The target is a bacterial DUF488 domain-containing protein.

Target sequence: MIFTSCFRISGHLPQAVAICRRSPKGWTGKAYRPLAPSWPLVKAGLPPEEFIRAYRAEVLDKLNPQKVLDDLGGDNFIMLCWEPPGQFCHRQVVAAWLKKELGLDVPEFNPRLRRHREWLREMQERRSTTPP

Starting nanobody binder, numbered sequentially along the chain: EVQLVESGGGVVQPGGSLRLSCAASGFTVSTFSSYWYRQAAGIERELIASILRTGRTNYVDSVKGRFTISRDNSENTMYLQMNSLRAEDTGLYYCTAYRPVDRNGEIIDALEYWGQGTLVTVSS

Predicted complex (target, then binder):
């Protein structure tokens, strides 16, 4: 499964990949900056509809969605940015793009859902049995 | 030294079939994703099929149901089976091998290898 989340909820997880321009200080997890909006776009304070159009034009339209999926970890990863669940974030635009381009469901990770916690357990079991 | 060598291109009638091969040397195909591109004259190169390191495949709509990408780890070779060929499938076909590289937690680069291409001509 593929998820969106934030540093506070999922930042400790080995499947986590930061997709924002700047990671938390001392961040030791993976980062994938090609999905980060530019600083001008971050600072523009655009309404969501205008942000979505600008973000698609400057970032997503220049990327190959299959290669982005490959870079992020294939079929099992969690995309992180700063905003808590329920706040607009470019991670939601990426989730919609992966759905449109590749037919992938990319829900927001919810640690209260047993299905999401069971998925993480399964991923950790598979990692412990995968040769180096 | 790393190489990808495509073969199996040629001239075929509409409705015909071809199997393109992409033989790898200097690396193990199972640890890479493979991407196939085609380029018709005067047109930008387009991604048409891929197989990820995980085995996940994807196809553009124009080739879905007609083309099949596969990998043979024992022969260290990737394949593109092309069936029900059409005139618009004419072009130069490239295979690639791709693996992202993590450098100090940043995923900003990749190992990416390209073949020289093999020509497919579908002539009526």
């Amino acid at each position: 499964m593929i998820f969106t989340s934030c540093f506070r909820i999922s930042g400790h997880l080995p499947q986590a990949v930061a997709i924002c321009r700047r990671s938390p200080k001392g961040w030791t997890g993976k980062a994938y900056r090609p999905l980060a909006p530019s600083w001008p776009l971050v600072k523009a304070g655009l309404p969501p509809e205008e942000f979505i159009r600008a973000y698609r034009a400057e970032v997503l339209d220049k990327l190959n969605p299959q290669k982005v999926l490959d870079d992020l970890g294939g079929d099992n990863f969690i995309m992180l940015c700063w905003e808590p669940p329920g706040q607009f974030c470019h991670r939601q635009v990426v989730a919609a793009w992966l759905k449109k381009e590749l037919g992938l469901d990319v829900p927001e990770f919810n640690p209260r859902l047993r299905r999401h916690r069971e998925w993480l357990r399964e991923m950790q079991e598979r990692r412990s049995t995968t040769p180096p | 030294e790393v190489q990808l060598v495509e073969s199996g291109g040629g001239v075929v009638q509409p409705g015909g079939s071809l199997r393109l091969s992409c033989a790898a040397s200097g690396f193990t195909v199972s640890t890479f994703s493979s991407y196939w591109y085609r380029q018709a004259a005067g047109i930008e190169r387009e991604l048409i099929a891929s197989i990820l390191r995980t085995g996940r495949t994807n196809y553009v709509d124009s080739v879905k149901g007609r083309f099949t990408i596969s990998r043979d780890n024992s022969e260290n070779t990737m394949y593109l089976q092309m069936n029900s060929l059409r005139a618009e499938d004419t072009g130069l076909y490239y295979c690639t091998a791709y693996r992202p590289v993590d450098r100090n937690g940043e995923i900003i680069d990749a190992l990416e290898y390209w073949g020289q291409g093999t020509l497919v001509t579908v002539s009526s």

All structures and outcomes here are computed by a structure prediction model rather than measured, and real binding may differ.

Problem: Trial 1 mutates the starting binder with T54->Q in CDR2 and L111->I in CDR3. What happens to predicted affinity?

Solution: It increases, and this variant becomes the current lead. Binder T54 hydrogen-bonds to target D75, whereas the longer glutamine rests against D75 and hydrogen-bonds to the backbone of target G73. Binder position 111 makes no lasting contact with either side chain. The glutamine's reach is a plausible cause, but the mutations are not tested separately.

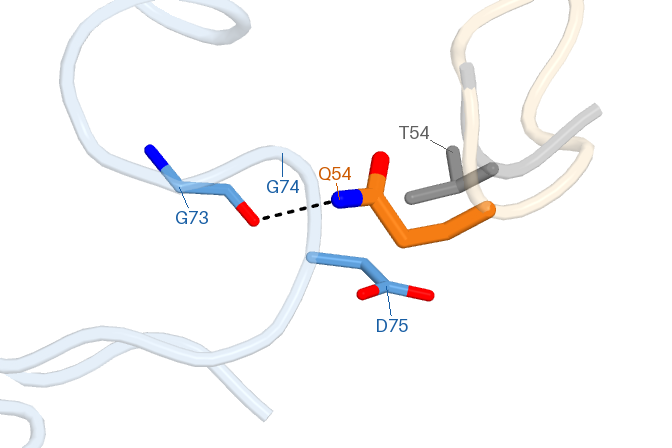
T54->Q beside target G73, G74 and D75, with the old side chain gray, the new one orange and target residues blue. Each close-up shows one of several predicted models, with close polar atoms joined by dashes; only those that persist from model to model count as bonds in the text.

Problem: Trial 2 puts larger rings into CDR3 with P100->H and I107->W. How does the binder fare?

Solution: Predicted affinity is far lower, so both are dropped. In the current lead, P100 lies against target D70 and D71, while I107 touches target K30 and Y32 and forms a backbone hydrogen bond with A31. The variant cannot be placed reliably on the target. Crowding is possible, but there are no dependable new contacts to confirm it.

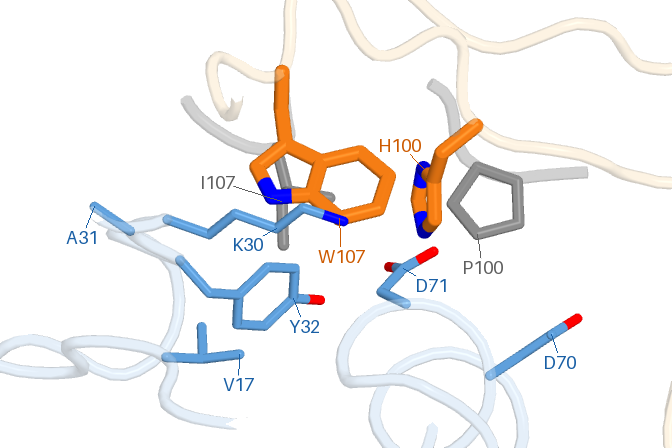
I107->W and P100->H, overlaid on the earlier pose, with target V17, K30, A31, Y32, D70 and D71.

Problem: What follows in trial 3 from N58->T in CDR2 and I107->E in CDR3?

Solution: The pair is predicted to be very harmful and is discarded. Binder N58 normally rests on target Q66, and binder I107 on target K30 and Y32, but the variant has no trustworthy pose. Glutamate might seem a good partner for a lysine, yet partly burying a charge is costly. That cost, the change at 58, or both could be responsible.

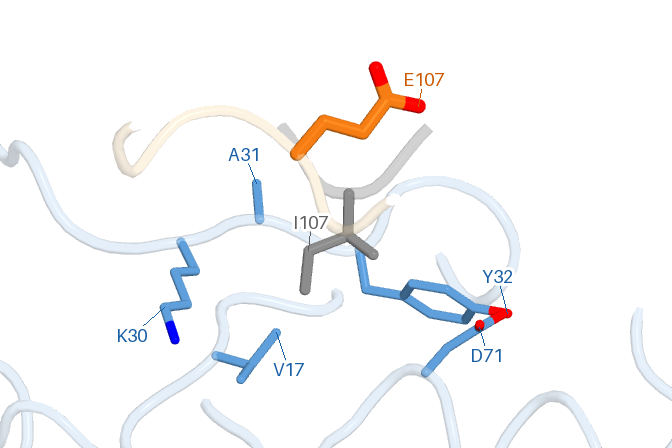
I107->E with target V17, K30, A31, Y32 and D71.

Problem: Trial 4 combines R53->T in CDR2 with I107->M. Does it help or hurt?

Solution: It underperforms badly in silico, and the current lead stays. Binder R53 forms a salt bridge with target D70 and hydrogen-bonds to its backbone. Threonine lacks that charge and reach, while methionine at 107 stays hydrophobic but gives up isoleucine's branched shape. The variant's placement is uncertain, and neither mutation can be singled out.

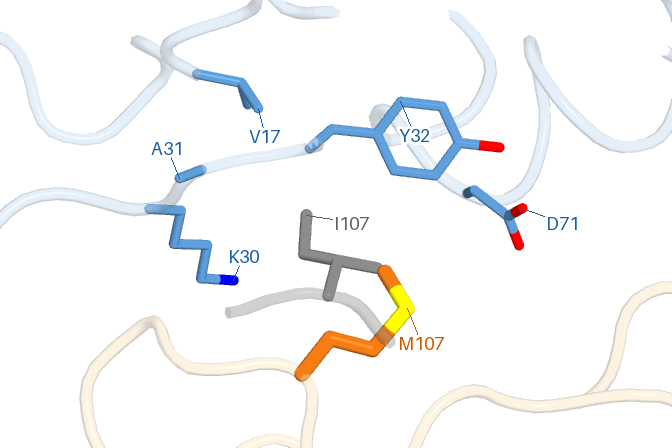
I107->M, overlaid on the earlier pose, near target V17, K30, A31, Y32 and D71.

Problem: In trial 5, D109->G and A110->G remove adjacent CDR3 side chains. What is the effect?

Solution: Predicted affinity decreases, so neither is kept. These positions have no stable contact with the target before or after, yet binder I107 loses its packing against target K30. Consecutive glycines make a backbone more flexible, which may loosen the loop that presents I107.

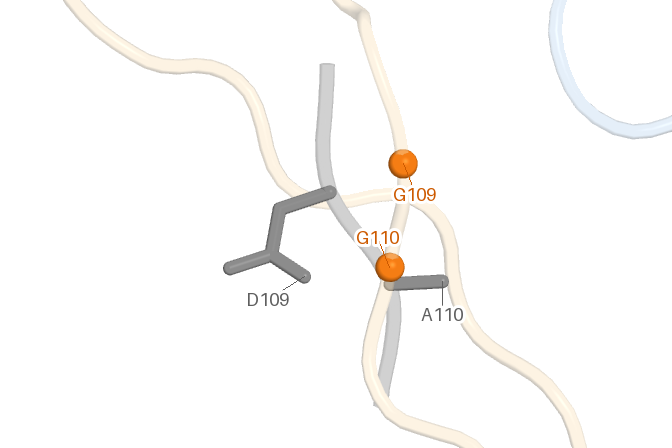
D109->G and A110->G, with no target residue close enough to draw.

Problem: Trial 6 adds arginines to CDR3 through Y98->R and N104->R. How does this compare with the current lead?

Solution: It outperforms the current lead in silico and replaces it. Binder Y98 lies against target K67, D70 and D71, hydrogen-bonding to D71. Arginine instead forms salt bridges with both aspartates and still touches K67. Attraction to this acidic stretch of helix probably outweighs repulsion from the lysine. Binder position 104 has no persistent contact in either form, though this trial cannot exclude a contribution from it.

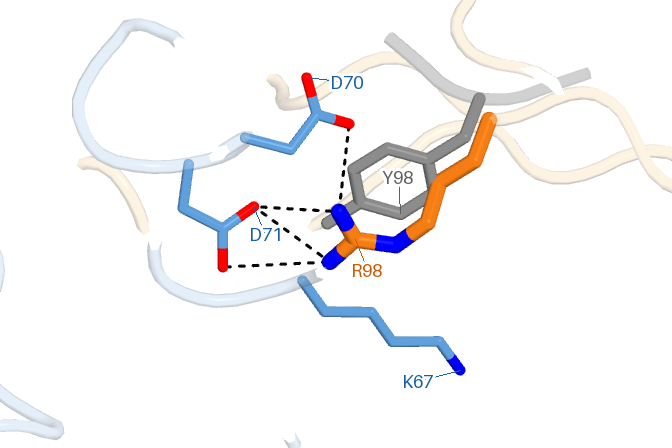
Y98->R beside target K67, D70 and D71.

Problem: Trial 7 makes a CDR2 side chain small and polar with L52->S. Which way does the prediction move?

Solution: Predicted affinity is higher, and S52 joins the current lead. Leucine contacts target Q66, L69 and D70, whereas serine only grazes D70. Other contacts shift: binder Y37 now meets target K67, binder R53 hydrogen-bonds to the backbone of target D71, and binder I107 gains a backbone hydrogen bond with target R33.

In exchange, the binder loses hydrogen bonds from S33 to target D70 and from S50 to target Q66, along with the R53 salt bridge. The smaller residue seems to let the whole binder settle more favorably.

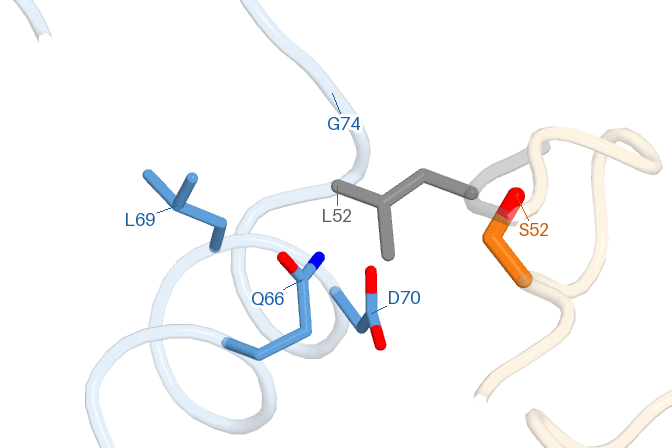
L52->S with target Q66, L69, D70 and G74.

Problem: What do Y35->F in CDR1 and I107->R in CDR3 do in trial 8?

Solution: Predicted affinity decreases sharply, and both are set aside. Binder Y35 sits against target K67 and D70 and hydrogen-bonds to D70, and phenylalanine lacks its hydroxyl. Arginine at 107 puts a long, charged chain where isoleucine meets target Y32. Either could matter, but no reliable arrangement of the complex emerges to show how.

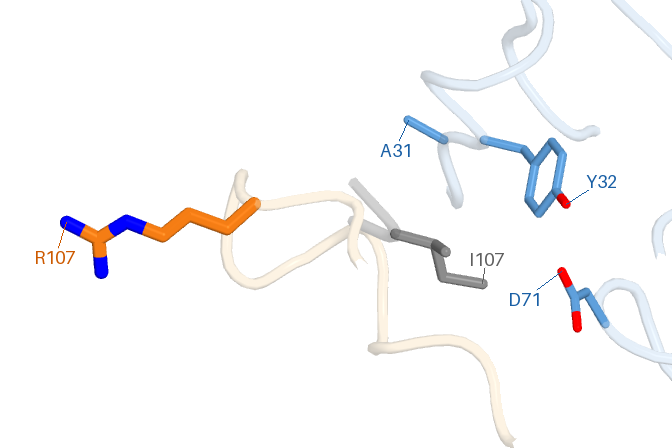
I107->R, overlaid on the earlier pose, near target A31, Y32 and D71.

Problem: Trial 9 pairs S50->Y in CDR2 with R98->L in CDR3. What is the result?

Solution: Together they are predicted to be strongly harmful, leaving the current lead in place. Leucine cannot reproduce the salt bridge from binder R98 to target D71. Binder S50 only brushes target Q66 and D70, and there may be too little room for tyrosine. Both explanations are tentative because the variant's pose is unresolved.

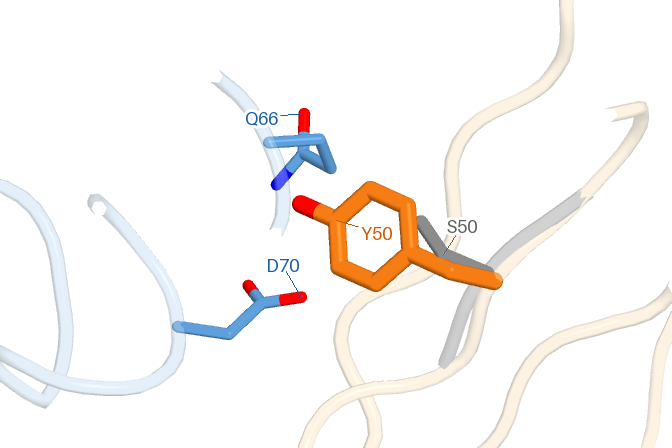
S50->Y, overlaid on the earlier pose, beside target Q66 and D70.

Problem: Trial 10 removes a charged CDR2 side chain with R56->G. How does the prediction respond?

Solution: The mutation is predicted to be harmless but brings no clear gain, so the current lead keeps R56. The arginine makes only glancing contact with target G74, and glycine makes none that lasts. This side chain apparently contributes little.

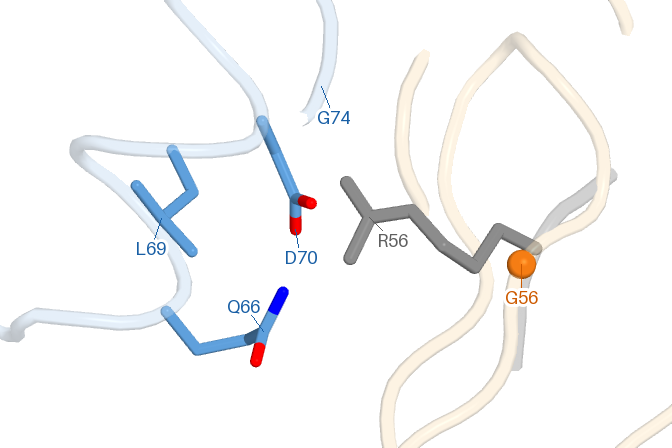
R56->G with target Q66, L69, D70 and G74.

Problem: In trial 11, Y35->E adds an acid to CDR1 and E106->V takes one from CDR3. How does the exchange turn out?

Solution: Predicted affinity is much lower, and the pair is rejected. Binder E35 gains a salt bridge with target K67 but loses the tyrosine's packing and hydrogen bond to target D70, and binder Y37 comes away from K67. Binder V106 touches target A31, giving up the glutamate's packing and salt bridge with target R33. The new charge pair does not appear to repay these combined losses.

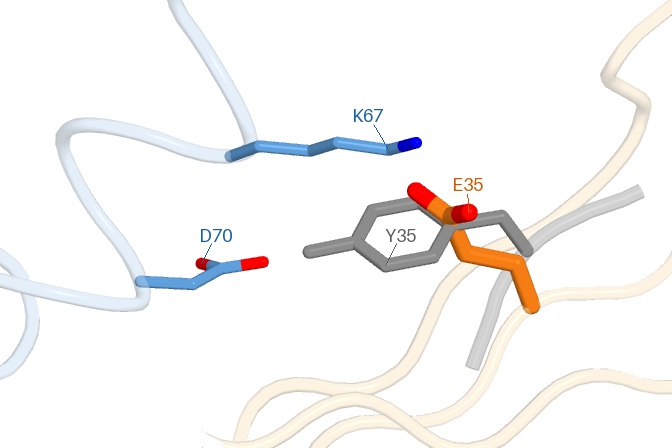
Y35->E beside target K67 and D70.

Problem: Trial 12 restores a starting CDR3 residue with R98->Y alone. What happens?

Solution: The variant underperforms by a wide margin in silico, so R98 stays. Tyrosine contacts target K67, D70 and D71, but a hydrogen bond replaces the salt bridge to D71. Binder S33, Y35 and Q54 gain contacts with target D70, Q66 and D75, respectively. Meanwhile, binder Y37 and E106 lose their packing on target K67 and R33, and binder R53 loses its bond to the D71 backbone. This isolates the value of R98, which probably comes from its charge and the seating it supports.

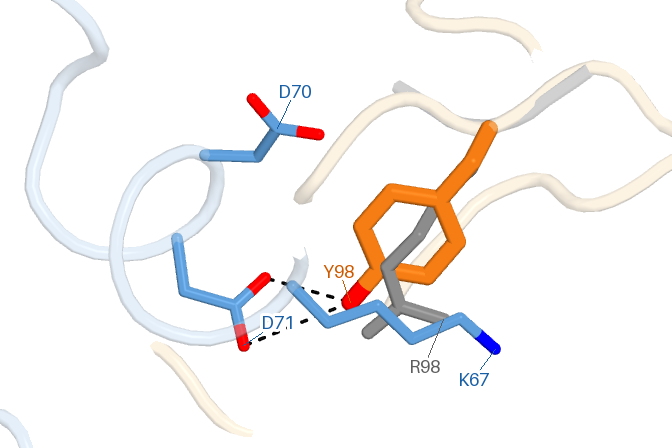
R98->Y near target K67, D70 and D71, with the old binder overlaid on the new pose.

Problem: Trial 13 makes CDR2 more hydrophobic through S52->F and R56->I. Does predicted affinity change?

Solution: It decreases greatly, and neither mutation is retained. Phenylalanine presses against target Q66 and D70, which serine scarcely reaches, and binder S33 regains its hydrogen bond to D70. However, binder Y37 leaves target K67, and binder R53 loses its bond to target D71. Binder I56 makes no stable contact. Since removing the side chain at 56 is tolerated, bulk at 52 is the likelier cause.

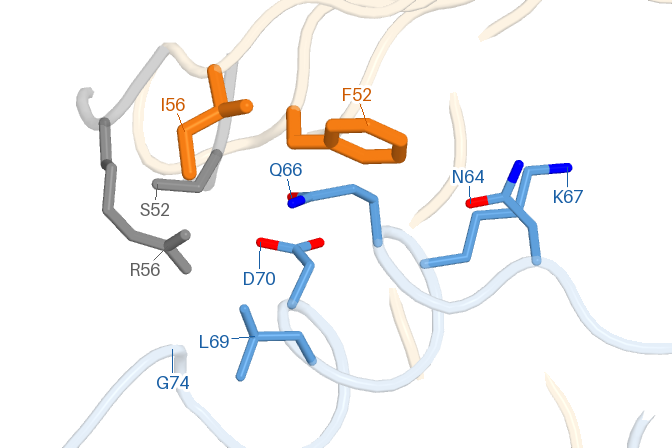
S52->F and R56->I with target N64, Q66, K67, L69, D70 and G74.

Problem: How does trial 14 fare, with S52->L in CDR2 and D102->L in CDR3?

Solution: It is predicted to be very harmful, and the current lead holds. Both leucines turn marginal contacts into packing, binder L52 against target L69, D70 and G74, and binder L102 against target K30. Binder S33, L47 and R56 also gain contacts. Yet binder Y35 and Y37 both lose target K67, and the bond from binder R53 to target D71 disappears. The added packing may displace more useful interactions.

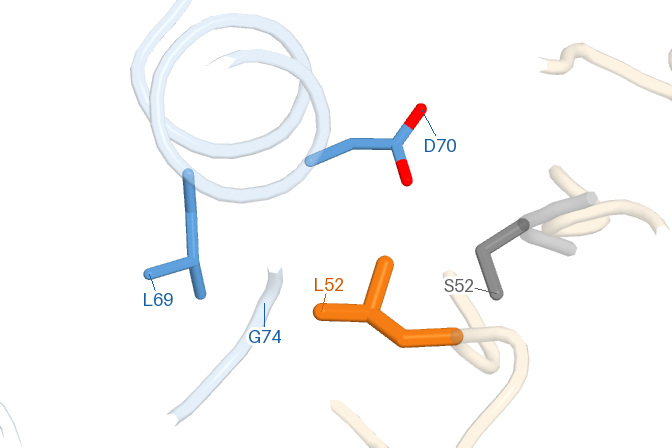
S52->L beside target L69, D70 and G74.

Problem: Trial 15 returns CDR2 to its starting sequence with S52->L and Q54->T. Where does that leave the binder?

Solution: Predicted affinity is lower, so S52 and Q54 remain. Leucine again lies against target Q66, L69 and D70, and threonine meets target G74 where glutamine only skims G73. Binder S33 and R53 recover their hydrogen bond and salt bridge with D70, but the Y37, R53 and I107 contacts gained in trial 7 vanish. This fits the idea that size at position 52 governs how the binder sits.

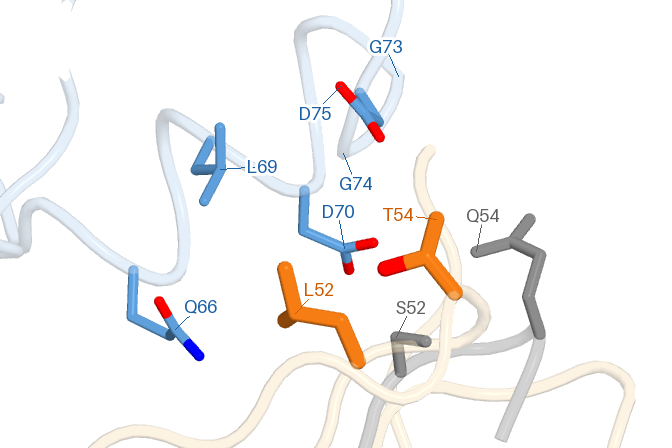
S52->L and Q54->T with target Q66, L69, D70, G73, G74 and D75.

Problem: Trial 16 places a smaller, polar, branched residue in CDR3 with I107->T. What is its effect?

Solution: It underperforms in silico, and I107 is kept. Threonine preserves the backbone hydrogen bonds with target A31 and R33 and the packing against Y32, while binder R56 gains contact with target D75. These contacts do not explain the decline. Isoleucine may simply offer the aromatic ring a better nonpolar surface.

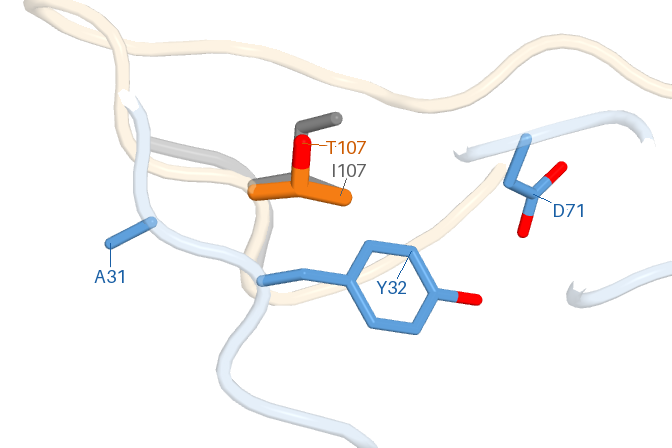
I107->T beside target A31, Y32 and D71.

The best design overall comes from trial 7 and carries L52->S, T54->Q, Y98->R, N104->R and L111->I. It far outperforms the starting binder in silico, and its interface is predicted with confidence.

Final sequence: EVQLVESGGGVVQPGGSLRLSCAASGFTVSTFSSYWYRQAAGIERELIASISRQGRTNYVDSVKGRFTISRDNSENTMYLQMNSLRAEDTGLYYCTARRPVDRRGEIIDAIEYWGQGTLVTVSS

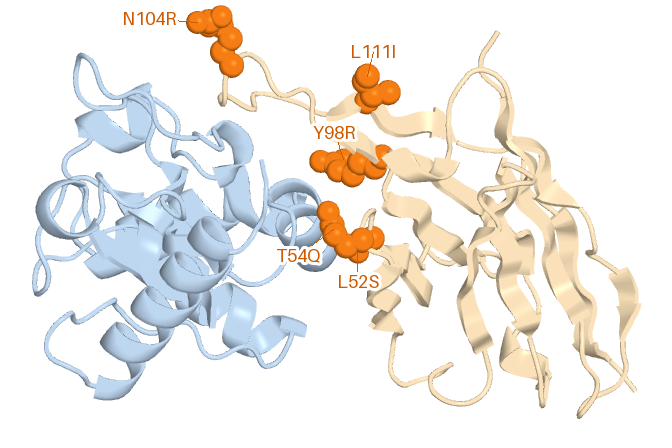
The final complex, with the target pale blue, the binder pale orange and side chains that differ from the start as orange spheres.

The predictions favor a binder that engages both the target helix from Q66 to D71 and the segment from A31 to R33. At the helix, they favor arginine at binder position 98 for a salt bridge with target D71, and a small serine at 52. The supporting binder residues are Y35, hydrogen-bonding to target D70; framework Y37 and acidic E112, holding target K67; R53, bonding to the backbone of target D70 and D71; and N58 and P100, resting on target Q66 and D71.

At the other segment, binder G105 and I107 pair with the target backbone, and acidic E106 meets target R33. Hydrophobic, branched isoleucine is preferred against target Y32, although only threonine is compared with it in isolation.

The predictions disfavor bulk at binder position 52, loss of the positive charge at 98, and paired glycines at 109 and 110. Replacing Y35, R53, P100 or E106 also looks risky, though that evidence comes only from paired mutations. Extra hydrophobic contact is not favored when it draws the binder's tyrosines away from target K67.